# Side-chain replacements in a minibinder against an alpha/beta hydrolase fold protein

The target was an alpha/beta hydrolase fold-3 domain-containing protein from leotiomyceta.

Target sequence: MTISREELLELGKPDQEFEELLAKREPYIILDDAFNVPQLREQEKAYMKTVAKTVKPSPEVIEVDRRIPVRDGTSIPVRFHSPRNPPASGSPILVMLHSGGYCIGGLDNRLEDCRMFVEKWGFVVVNVDYRLAPEHPFPTPVHDAYDAVKWAADNASELHANPSAGFIIGGNSTGATLGAIISLIARDEGLSPPLTGVLLSVPTVVDPEVVPESYKEQYLSHDQNSDAPYYLTRLNEVFKAAYKPDRTSHLASPLLHRAGHKDLPPAYIQICGLDPARDDGFIYDRVLREAGVKTRVDVYPGLPHAFWAFLPQLSSSKKYGADLIDGISWLLEQSQNKSSNL

Starting binder sequence: MSEEVKEALKTLLEFAEEAEKEGAAGIFLSDESKEAIKKIVNGEADEETAKKLIKNILGDLLLSQMHGRLLEYMDENPELKKAVKTIIEYAKQ

Modelled complex:
């Protein structure tokens, strides 16, 4: 399905419910100061511990923290979320990659979702605490995340897992971008068993300053949505300065992979219309589809980047919840088809 | 520092402590931020020190906005909204 320039721009018009919400409040509360990144990371860790205490516990989910080795001889923390009663054929695997601009985030992020994935589908969820900038700049976070995926592939039997039932990676925002990057690495290195799916929730795929000429006519949203409500522009600039990515490398800009995008696993993509990154999602969907990769896309017109996290009261946030369930089910259905061909 | 800013800090602390008692994740203040508020309100910090302490408090509010229900709580509680605005305006001076 080809989306026109006019259709893309229309997605940037604010959602009616969201617009009514803005009319009832000061339209925007942004704490857009330059923060010390290590200090903000420690504050977030304390916050997420408090949040974790409020999440409904699940007697059906076993949670264990371990350290796993990575390529430079050190180890990184990982949290396993496992079913108390695993499927007879073995659990599918989901490698969860947290958000936070490569600078913040950790194992307490998305705890409720991790538990839900175990409860609904019997996943073993591998939540990865990859090393963060500025202490560990580009490409250390990427290497750590891939090493965790490889560890999960190599140790599936220890996890009581069956990757042919599903081997999915991804997350939201930075975690989605990592999912796109790692799917390329996994293809190129011949990861065995192979990935069967990728979750790309509001991804970025190319730095705005290095967009290929052939995509510039579709690359509208960074300009159109530059003043999007609740977008943390200054914080994102601080994170990028700390991470120091090579913006032309496919390890930062997965759109730019020189060998192209054939033979990647099916992707479930979520796109917000009032997001500077909106068109990254649409361009990547097109690139994947043109390379013969199956995709499913859910679009949230007129809503900001990852709005469900801070505006849960919106009807679109409830729709997001249902869509996530359907999208994960769709990814698992694709793994069954791929598994039958082997 | 004005009494309006001190009252705003008291209001913020009260909402955060009530949220903590109820196990709600909408507003979070670290122990350091709670102590900072008490120090400022009690007149135990000069203007320069108070502004530094308030920047740490704003870090906690940013995280409550990013990961929590801060915006929803402010919609439901106009006195909290007014307090947060007062604190942000003071920090910008």
């Amino acid at each position: 399905m080809t989306i026109s320039r006019e259709e893309l721009l229309e997605l940037g018009k604010p959602d009616q419910e969201f617009e009514e919400l803005l009319a009832k409040r000061e339209p925007y509360i942004i704490l857009d100061d330059a923060f010390n990144v290590p200090q903000l990371r420690e504050q977030e860790k304390a916050y997420m511990k408090t949040v974790a205490k409020t999440v409904k516990p699940s007697p059906e989910v076993i949670e264990v923290d371990r350290r796993i080795p990575v390529r430079d001889g050190t180890s990184i923390p990982v949290r396993f979320h496992s079913p108390r009663n695993p499927p007879a054929s073995g659990s599918p695997i989901l490698v969860m990659l947290h958000s936070g601009g490569y600078c913040i985030g950790g194992l307490d992020n998305r705890l409720e979702d991790c538990r839900m994935f175990v409860e609904k589908w019997g996943f073993v969820v591998v939540n990865v605490d990859y090393r963060l900038a500025p202490e560990h700049p580009f490409p250390t976070p990427v290497h750590d995340a891939y090493d965790a995926v490889k560890w999960a592939a190599d140790n599936a039997s220890e996890l009581h897992a069956n990757p042919s039932a599903g081997f999915i990676i991804g997350g939201n925002s930075t975690g989605a971008t990592l999912g796109a990057i790692i799917s390329l690495i996994a293809r190129d290195e011949g990861l065995s068993p192979p990935l069967t799916g990728v979750l790309l929730s509001v991804p970025t795929v190319v730095d705005p300053e290095v967009v290929p000429e052939s995509y510039k006519e579709q690359y509208l949203s960074h300009d159109q949505n530059s003043d999007a409500p609740y977008y943390l522009t200054r914080l994102n600039e601080v994170f990028k300065a700390a991470y120091k990515p090579d913006r032309t490398s496919h390890l930062a800009s997965p759109l730019l992979h020189r060998a192209g995008h054939k033979d990647l696993p099916p992707a479930y993509i979520q796109i917000c219309g009032l997001d500077p990154a909106r068109d990254d999602g649409f361009i990547y969907d097109r690139v994947l589809r043109e390379a013969g990769v199956k995709t499913r896309v859910d679009v949230y017109p007129g809503l900001p980047h990852a709005f469900w996290a801070f505006l849960p009261q919106l009807s679109s946030s409830k729709k997001y919840g249902a869509d996530l369930i359907d999208g994960i089910s769709w990814l698992l259905e694709q793994s069954q088809n791929k598994s039958s061909n082997l | 520092m004005s009494e309006e800013v001190k009252e705003a800090l008291k209001t913020l602390l009260e909402f955060a402590e009530e949220a903590e008692k109820e196990g709600a994740a909408g507003i979070f203040l670290s122990d350091e931020s709670k102590e900072a508020i008490k120090k400022i309100v009690n007149g135990e910090a000069d203007e320069e020190t108070a502004k530094k302490l308030i920047k740490n408090i704003l870090g906690d509010l940013l995280l409550s906005q990013m990961h929590g229900r801060l915006l929803e709580y402010m919609d439901e509680n106009p006195e909290l909204k007014k307090a947060v605005k007062t604190i942000i305006e003071y920090a910008k001076q």

Every structure and binding effect described here was predicted by computation, and none was measured.

## The target loops around L232 and I30

When M66W was introduced into helix 3 of the binder, the predicted verdict for binding was impairment. The methionine had rested against L232 in a target loop, whereas the tryptophan lay against target I104 instead.

Both side chains are hydrophobic, but methionine is slender and can bend around a neighbour, while tryptophan carries a broad, rigid ring. The ring probably fitted the space beside L232 poorly, and its new contact did not appear to compensate. The starting design remained the current lead.

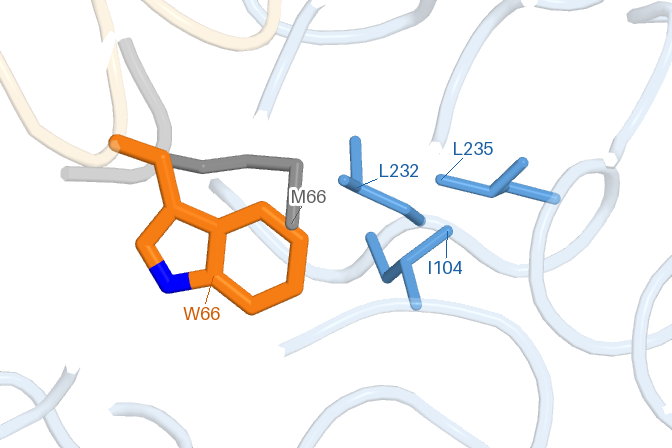
Binder replacement M66W is shown with the old side chain in gray, the new one in orange, and target residues I104, L232 and L235 in blue. Here and below, any dashes link polar atoms that lie close in one sampled model; some don't hold up in repeat predictions, and the text doesn't count them.

Relative to the current lead, V84I in helix 5 strengthened the predicted association with the target. The valine had made no lasting contact with the target, and the isoleucine only grazed target I30. Elsewhere, binder L62 and L70 both settled against I30, while the backbone of binder A25 lost its hydrogen bond to target Y47.

Isoleucine adds a single carbon to valine and keeps its branching. Since its own contact was so light, the benefit may have been indirect, coming from a closer gathering of nonpolar side chains around I30. This mutant became the current lead.

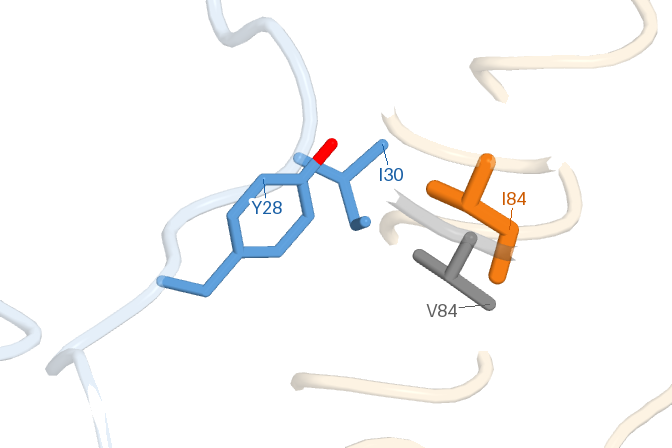
Binder replacement V84I is shown with target residues Y28 and I30.

The complex with the Q65R mutant, altered in helix 3, was predicted to hold together far less tightly than that with the current lead. The glutamine had lain along target I29 and I30 and formed a hydrogen bond to the I30 backbone. The arginine gave up these interactions and leaned on target Y28. Binder L61, L70 and I88 also lost contact with I30.

There were gains, as binder L62 reached target L40 and binder E72 formed a hydrogen bond to target Q313, but they evidently fell short. A plausible reading is that the neutral amide held the target loop in place by its backbone, in a way the longer, charged arginine could not. Q65 was retained.

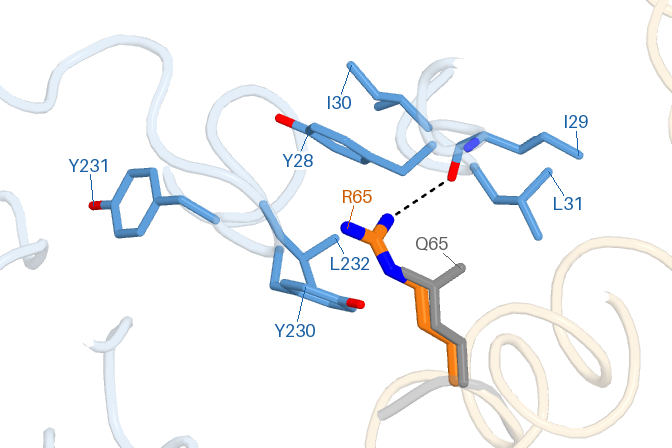
Binder replacement Q65R is shown with target residues including Y28, I29, I30 and Y230.

## The target helix bearing Y47

With F28L installed in one of its loops, the design was predicted to be an inferior binder. The phenylalanine had covered A46, Y47 and T50 on a target helix, and the leucine kept Y47 and T50 but no longer reached A46. A flat aromatic ring probably spanned this surface better than a smaller, branched side chain.

Other contacts shifted too, so the cause may not have been purely local. Binder L61 and L62 moved from target I30 to I29, L62 left target F35, and binder K55 gained a salt bridge with target D33. The replacement was dropped.

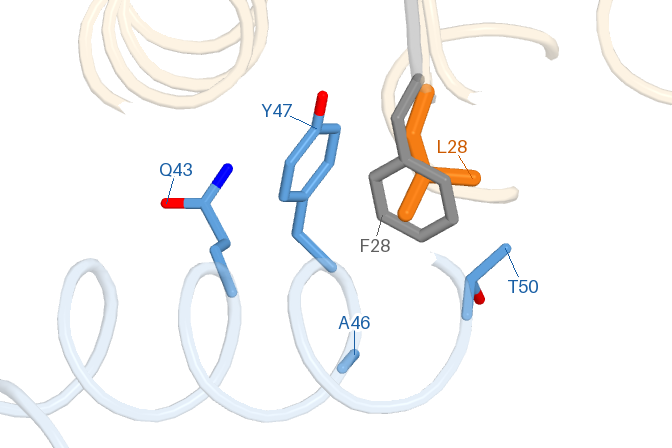
Binder replacement F28L is shown with target residues Q43, A46, Y47 and T50.

L63I, in helix 3, was flagged as a predicted affinity gain. The leucine had sat against target L40, Q43 and E44, and the isoleucine kept all of these while adding target Y47. Binder L62 also came into contact with L40.

Leucine and isoleucine have the same atoms and differ in where they branch, so this was mainly a change of shape. Branching nearer the backbone seemed to suit these successive turns of the target helix. L63I joined V84I in the current lead.

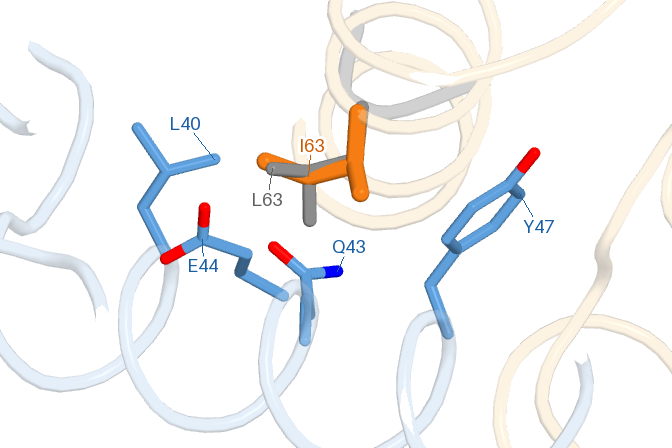
Binder replacement L63I is shown with target residues L40, Q43, E44 and Y47.

For S64M, at the next position in helix 3, the predicted call was enhanced binding. The small, polar serine had only brushed target Y47, whereas the methionine lay firmly against it. A flexible, sulfur-containing side chain is often a good partner for an aromatic ring, which may explain the gain.

The mutant came out ahead even though binder L62 lost its contact with target L40 and binder I88 lost its contact with target I30. The current lead now carried V84I, L63I and S64M.

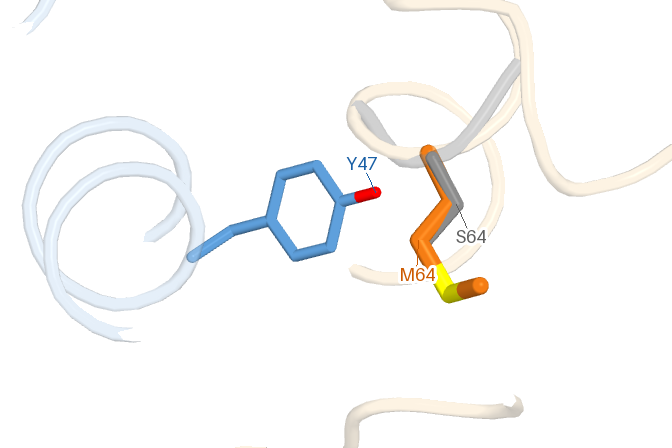
Binder replacement S64M is shown with target residue Y47.

## The target loops from R25 to L31 and at L232

When E72K was introduced into helix 4, the computed verdict was essentially no change in binding. Glutamate and lysine each made only glancing contact with target R25. Reversing a charge near an arginine could matter greatly within a salt bridge, but this pair was apparently too loosely engaged for the sign to count. The current lead kept E72.

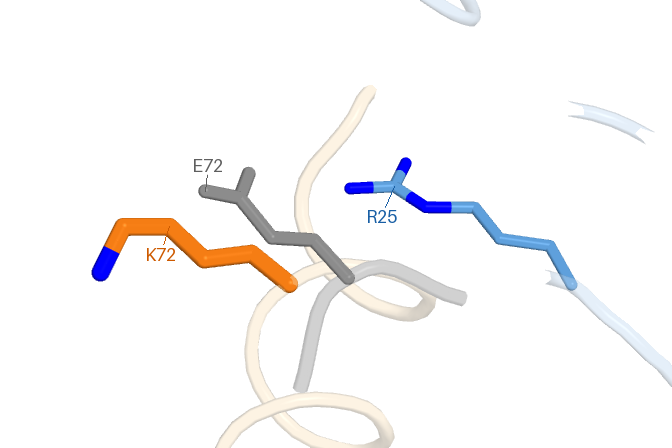
Binder replacement E72K is shown with target residue R25.

Compared with the current lead, I88V in helix 5 did not appreciably alter the modelled association. The isoleucine had rested on target I29, while the shorter valine skimmed target Y28, I30 and L31. Those light contacts may have offset the loss of a firmer one, or the I29 contact may have contributed little. The replacement was not carried forward.

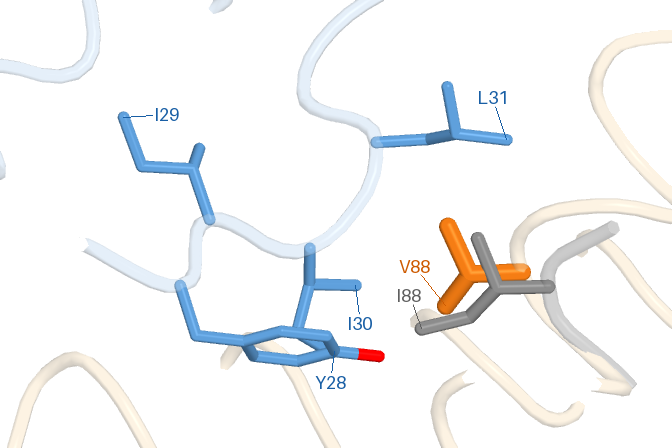
Binder replacement I88V is shown with target residues Y28, I29, I30 and L31.

The L62A mutant, changed in helix 3, was predicted to bind less tightly than the current lead. The leucine had nestled against target L232, and the alanine had no persistent partner on the target. Cutting the side chain back to a methyl group probably left nonpolar surface uncovered. L62 stayed in place.

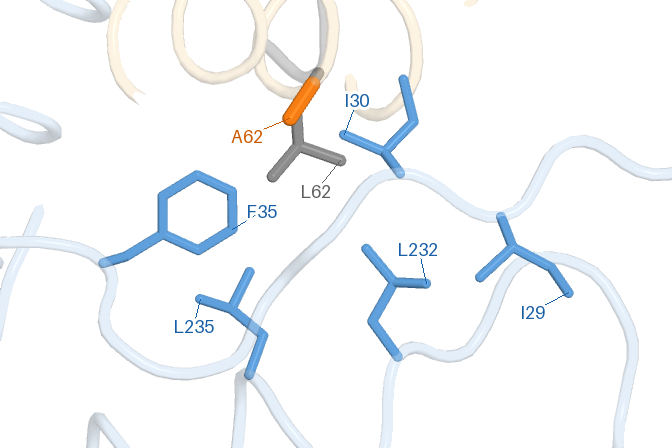
Binder replacement L62A is shown with target residues I29, I30, F35, L232 and L235.

## The target's Y47 helix and the patch around F310

With I63L installed, the mutant was a poorer binder than the current lead in the prediction. Restoring the original leucine preserved the contacts with target L40, Q43 and E44 but removed the one with Y47. Binder H67 gained packing against target E44, which apparently did not make up the difference.

This reversal was informative because M64 was now present. Isoleucine was favored with either serine or methionine next door, and both times it reached Y47 where leucine did not, supporting the idea that this contact mattered. I63 was kept.

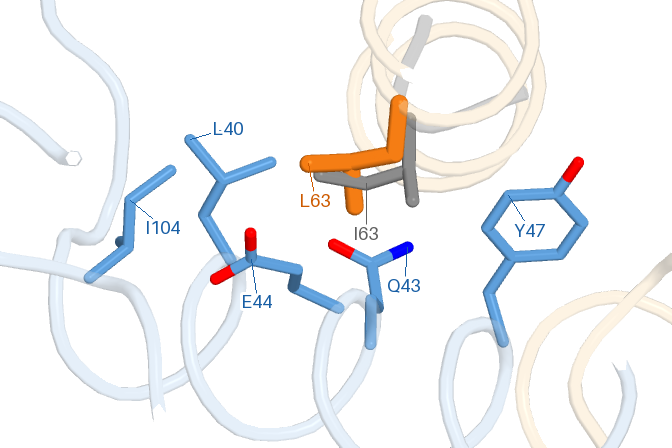
Binder replacement I63L is shown with target residues L40, Q43, E44, Y47 and I104.

G68E, in the binder loop between helices 3 and 4, was flagged as a large predicted affinity loss. The glycine had lain just within reach of target A309, F310 and P312. The glutamate pressed against A309 and F310, and binder L62 regained target L40.

Closer contact helps only when the chemistry matches. A carboxylate held against nonpolar residues must shed water with little in return, and glycine also permits backbone turns that other residues adopt with difficulty. Either effect could have caused the loss, and this mutant did not separate them. The current lead retained G68.

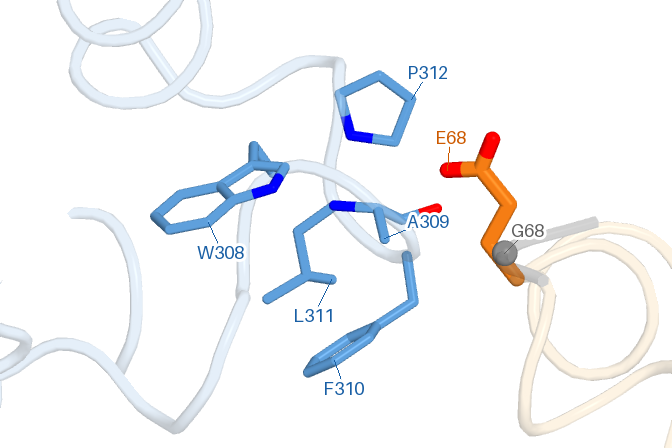
Binder replacement G68E is shown with target residues W308, A309, F310, L311 and P312.

## The target loop around I29 and L31

For L58M in helix 3, the predicted call was that it did little or nothing to binding. The leucine had lightly touched target L31 and F35, and the methionine made fuller contact with L31 alone. Exchanging hydrophobic side chains of similar size seemed to redistribute contact without a net benefit. The current lead was unchanged.

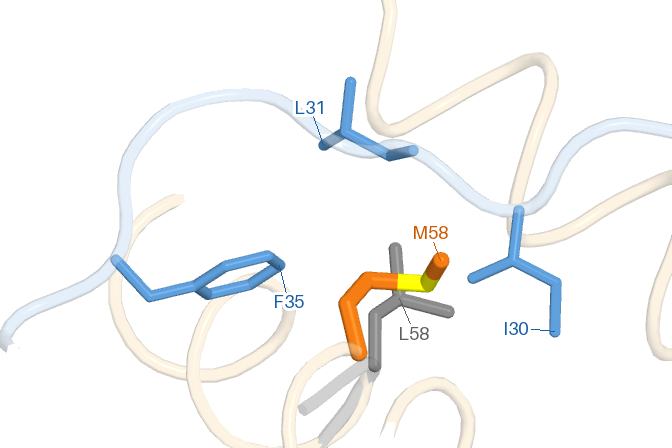
Binder replacement L58M is shown with target residues I30, L31 and F35.

When Q65E was introduced into helix 3, the modelled verdict was impaired binding. In the current lead, the glutamine lay against target Y28 and formed a hydrogen bond to the backbone of target I29, a shift from its earlier bond to I30. The glutamate lost both interactions and made only faint contact with target Y230.

Glutamate is nearly the same shape as glutamine, but it is charged and its side chain cannot donate a hydrogen bond. Since arginine had also lost the backbone bond, the position appeared to favor a neutral amide over either charge. Q65 was again retained.

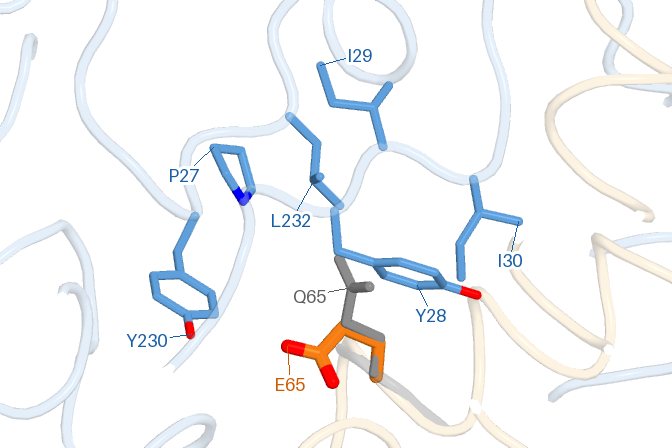
Binder replacement Q65E is shown with target residues including Y28, I29, I30 and Y230.

Relative to the current lead, L70E in helix 4 weakened the predicted association. The leucine had made marginal contact with target I29, and the glutamate made no consistent contact at all. Meanwhile, binder L62 gained target L40 and binder L71 gained target F310.

These contacts did not readily explain the loss. One possibility is that a charge was unwelcome near the nonpolar target loop, and another is that it disturbed the binder's own packing. The replacement was discarded.

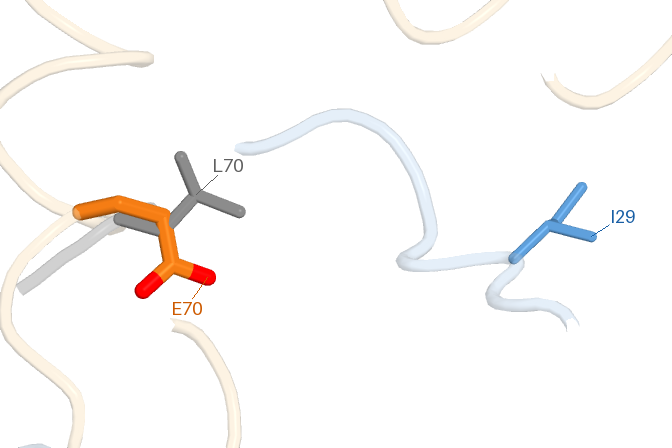
Binder replacement L70E is shown with target residue I29.

## The interface as a whole

The best design overall carried L63I, S64M and V84I. It was predicted to bind far better than the starting design, and its interface was modelled with confidence.

Final binder sequence: MSEEVKEALKTLLEFAEEAEKEGAAGIFLSDESKEAIKKIVNGEADEETAKKLIKNILGDLLIMQMHGRLLEYMDENPELKKAIKTIIEYAKQ

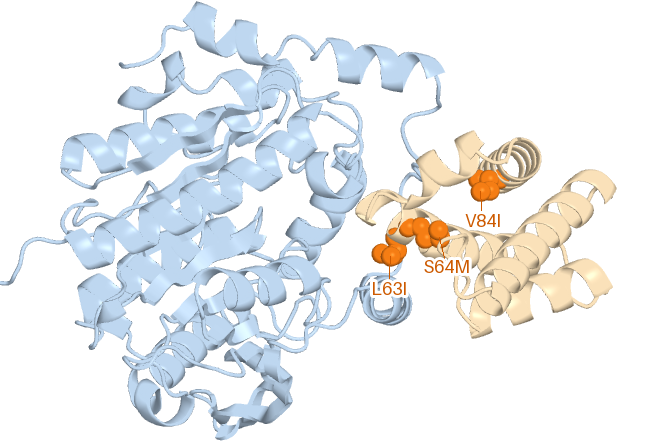
The whole final complex is shown with the target in pale blue, the binder in pale orange, and the side chains from L63I, S64M and V84I as orange spheres.

The predictions favored an interface carried mainly by binder helix 3, with close nonpolar cover for target Y47. That meant an aromatic ring at binder position 28, isoleucine over leucine at 63, and methionine over serine at 64. Along the target loops, they favored leucine at 62 and flexible methionine at 66 against target L232, and glutamine at 65 to bond with the backbone. Isoleucine was preferred at 84, perhaps indirectly, as it was not among the final design's main contacts.

Other contacts were present but never tested by replacement. Binder N56 and D60 formed hydrogen bonds to target Q43, and binder H67 to target E44. Binder L71 rested against target R25 and Y230, and binder D75 formed a salt bridge with R25.

The replacements tried at binder positions 58, 72 and 88 made little predicted difference. The predictions argued against shrinking F28 or L62, putting a bulky ring at 66, or placing glutamate at 65 or 70, and most strongly against arginine at 65 and glutamate in place of G68.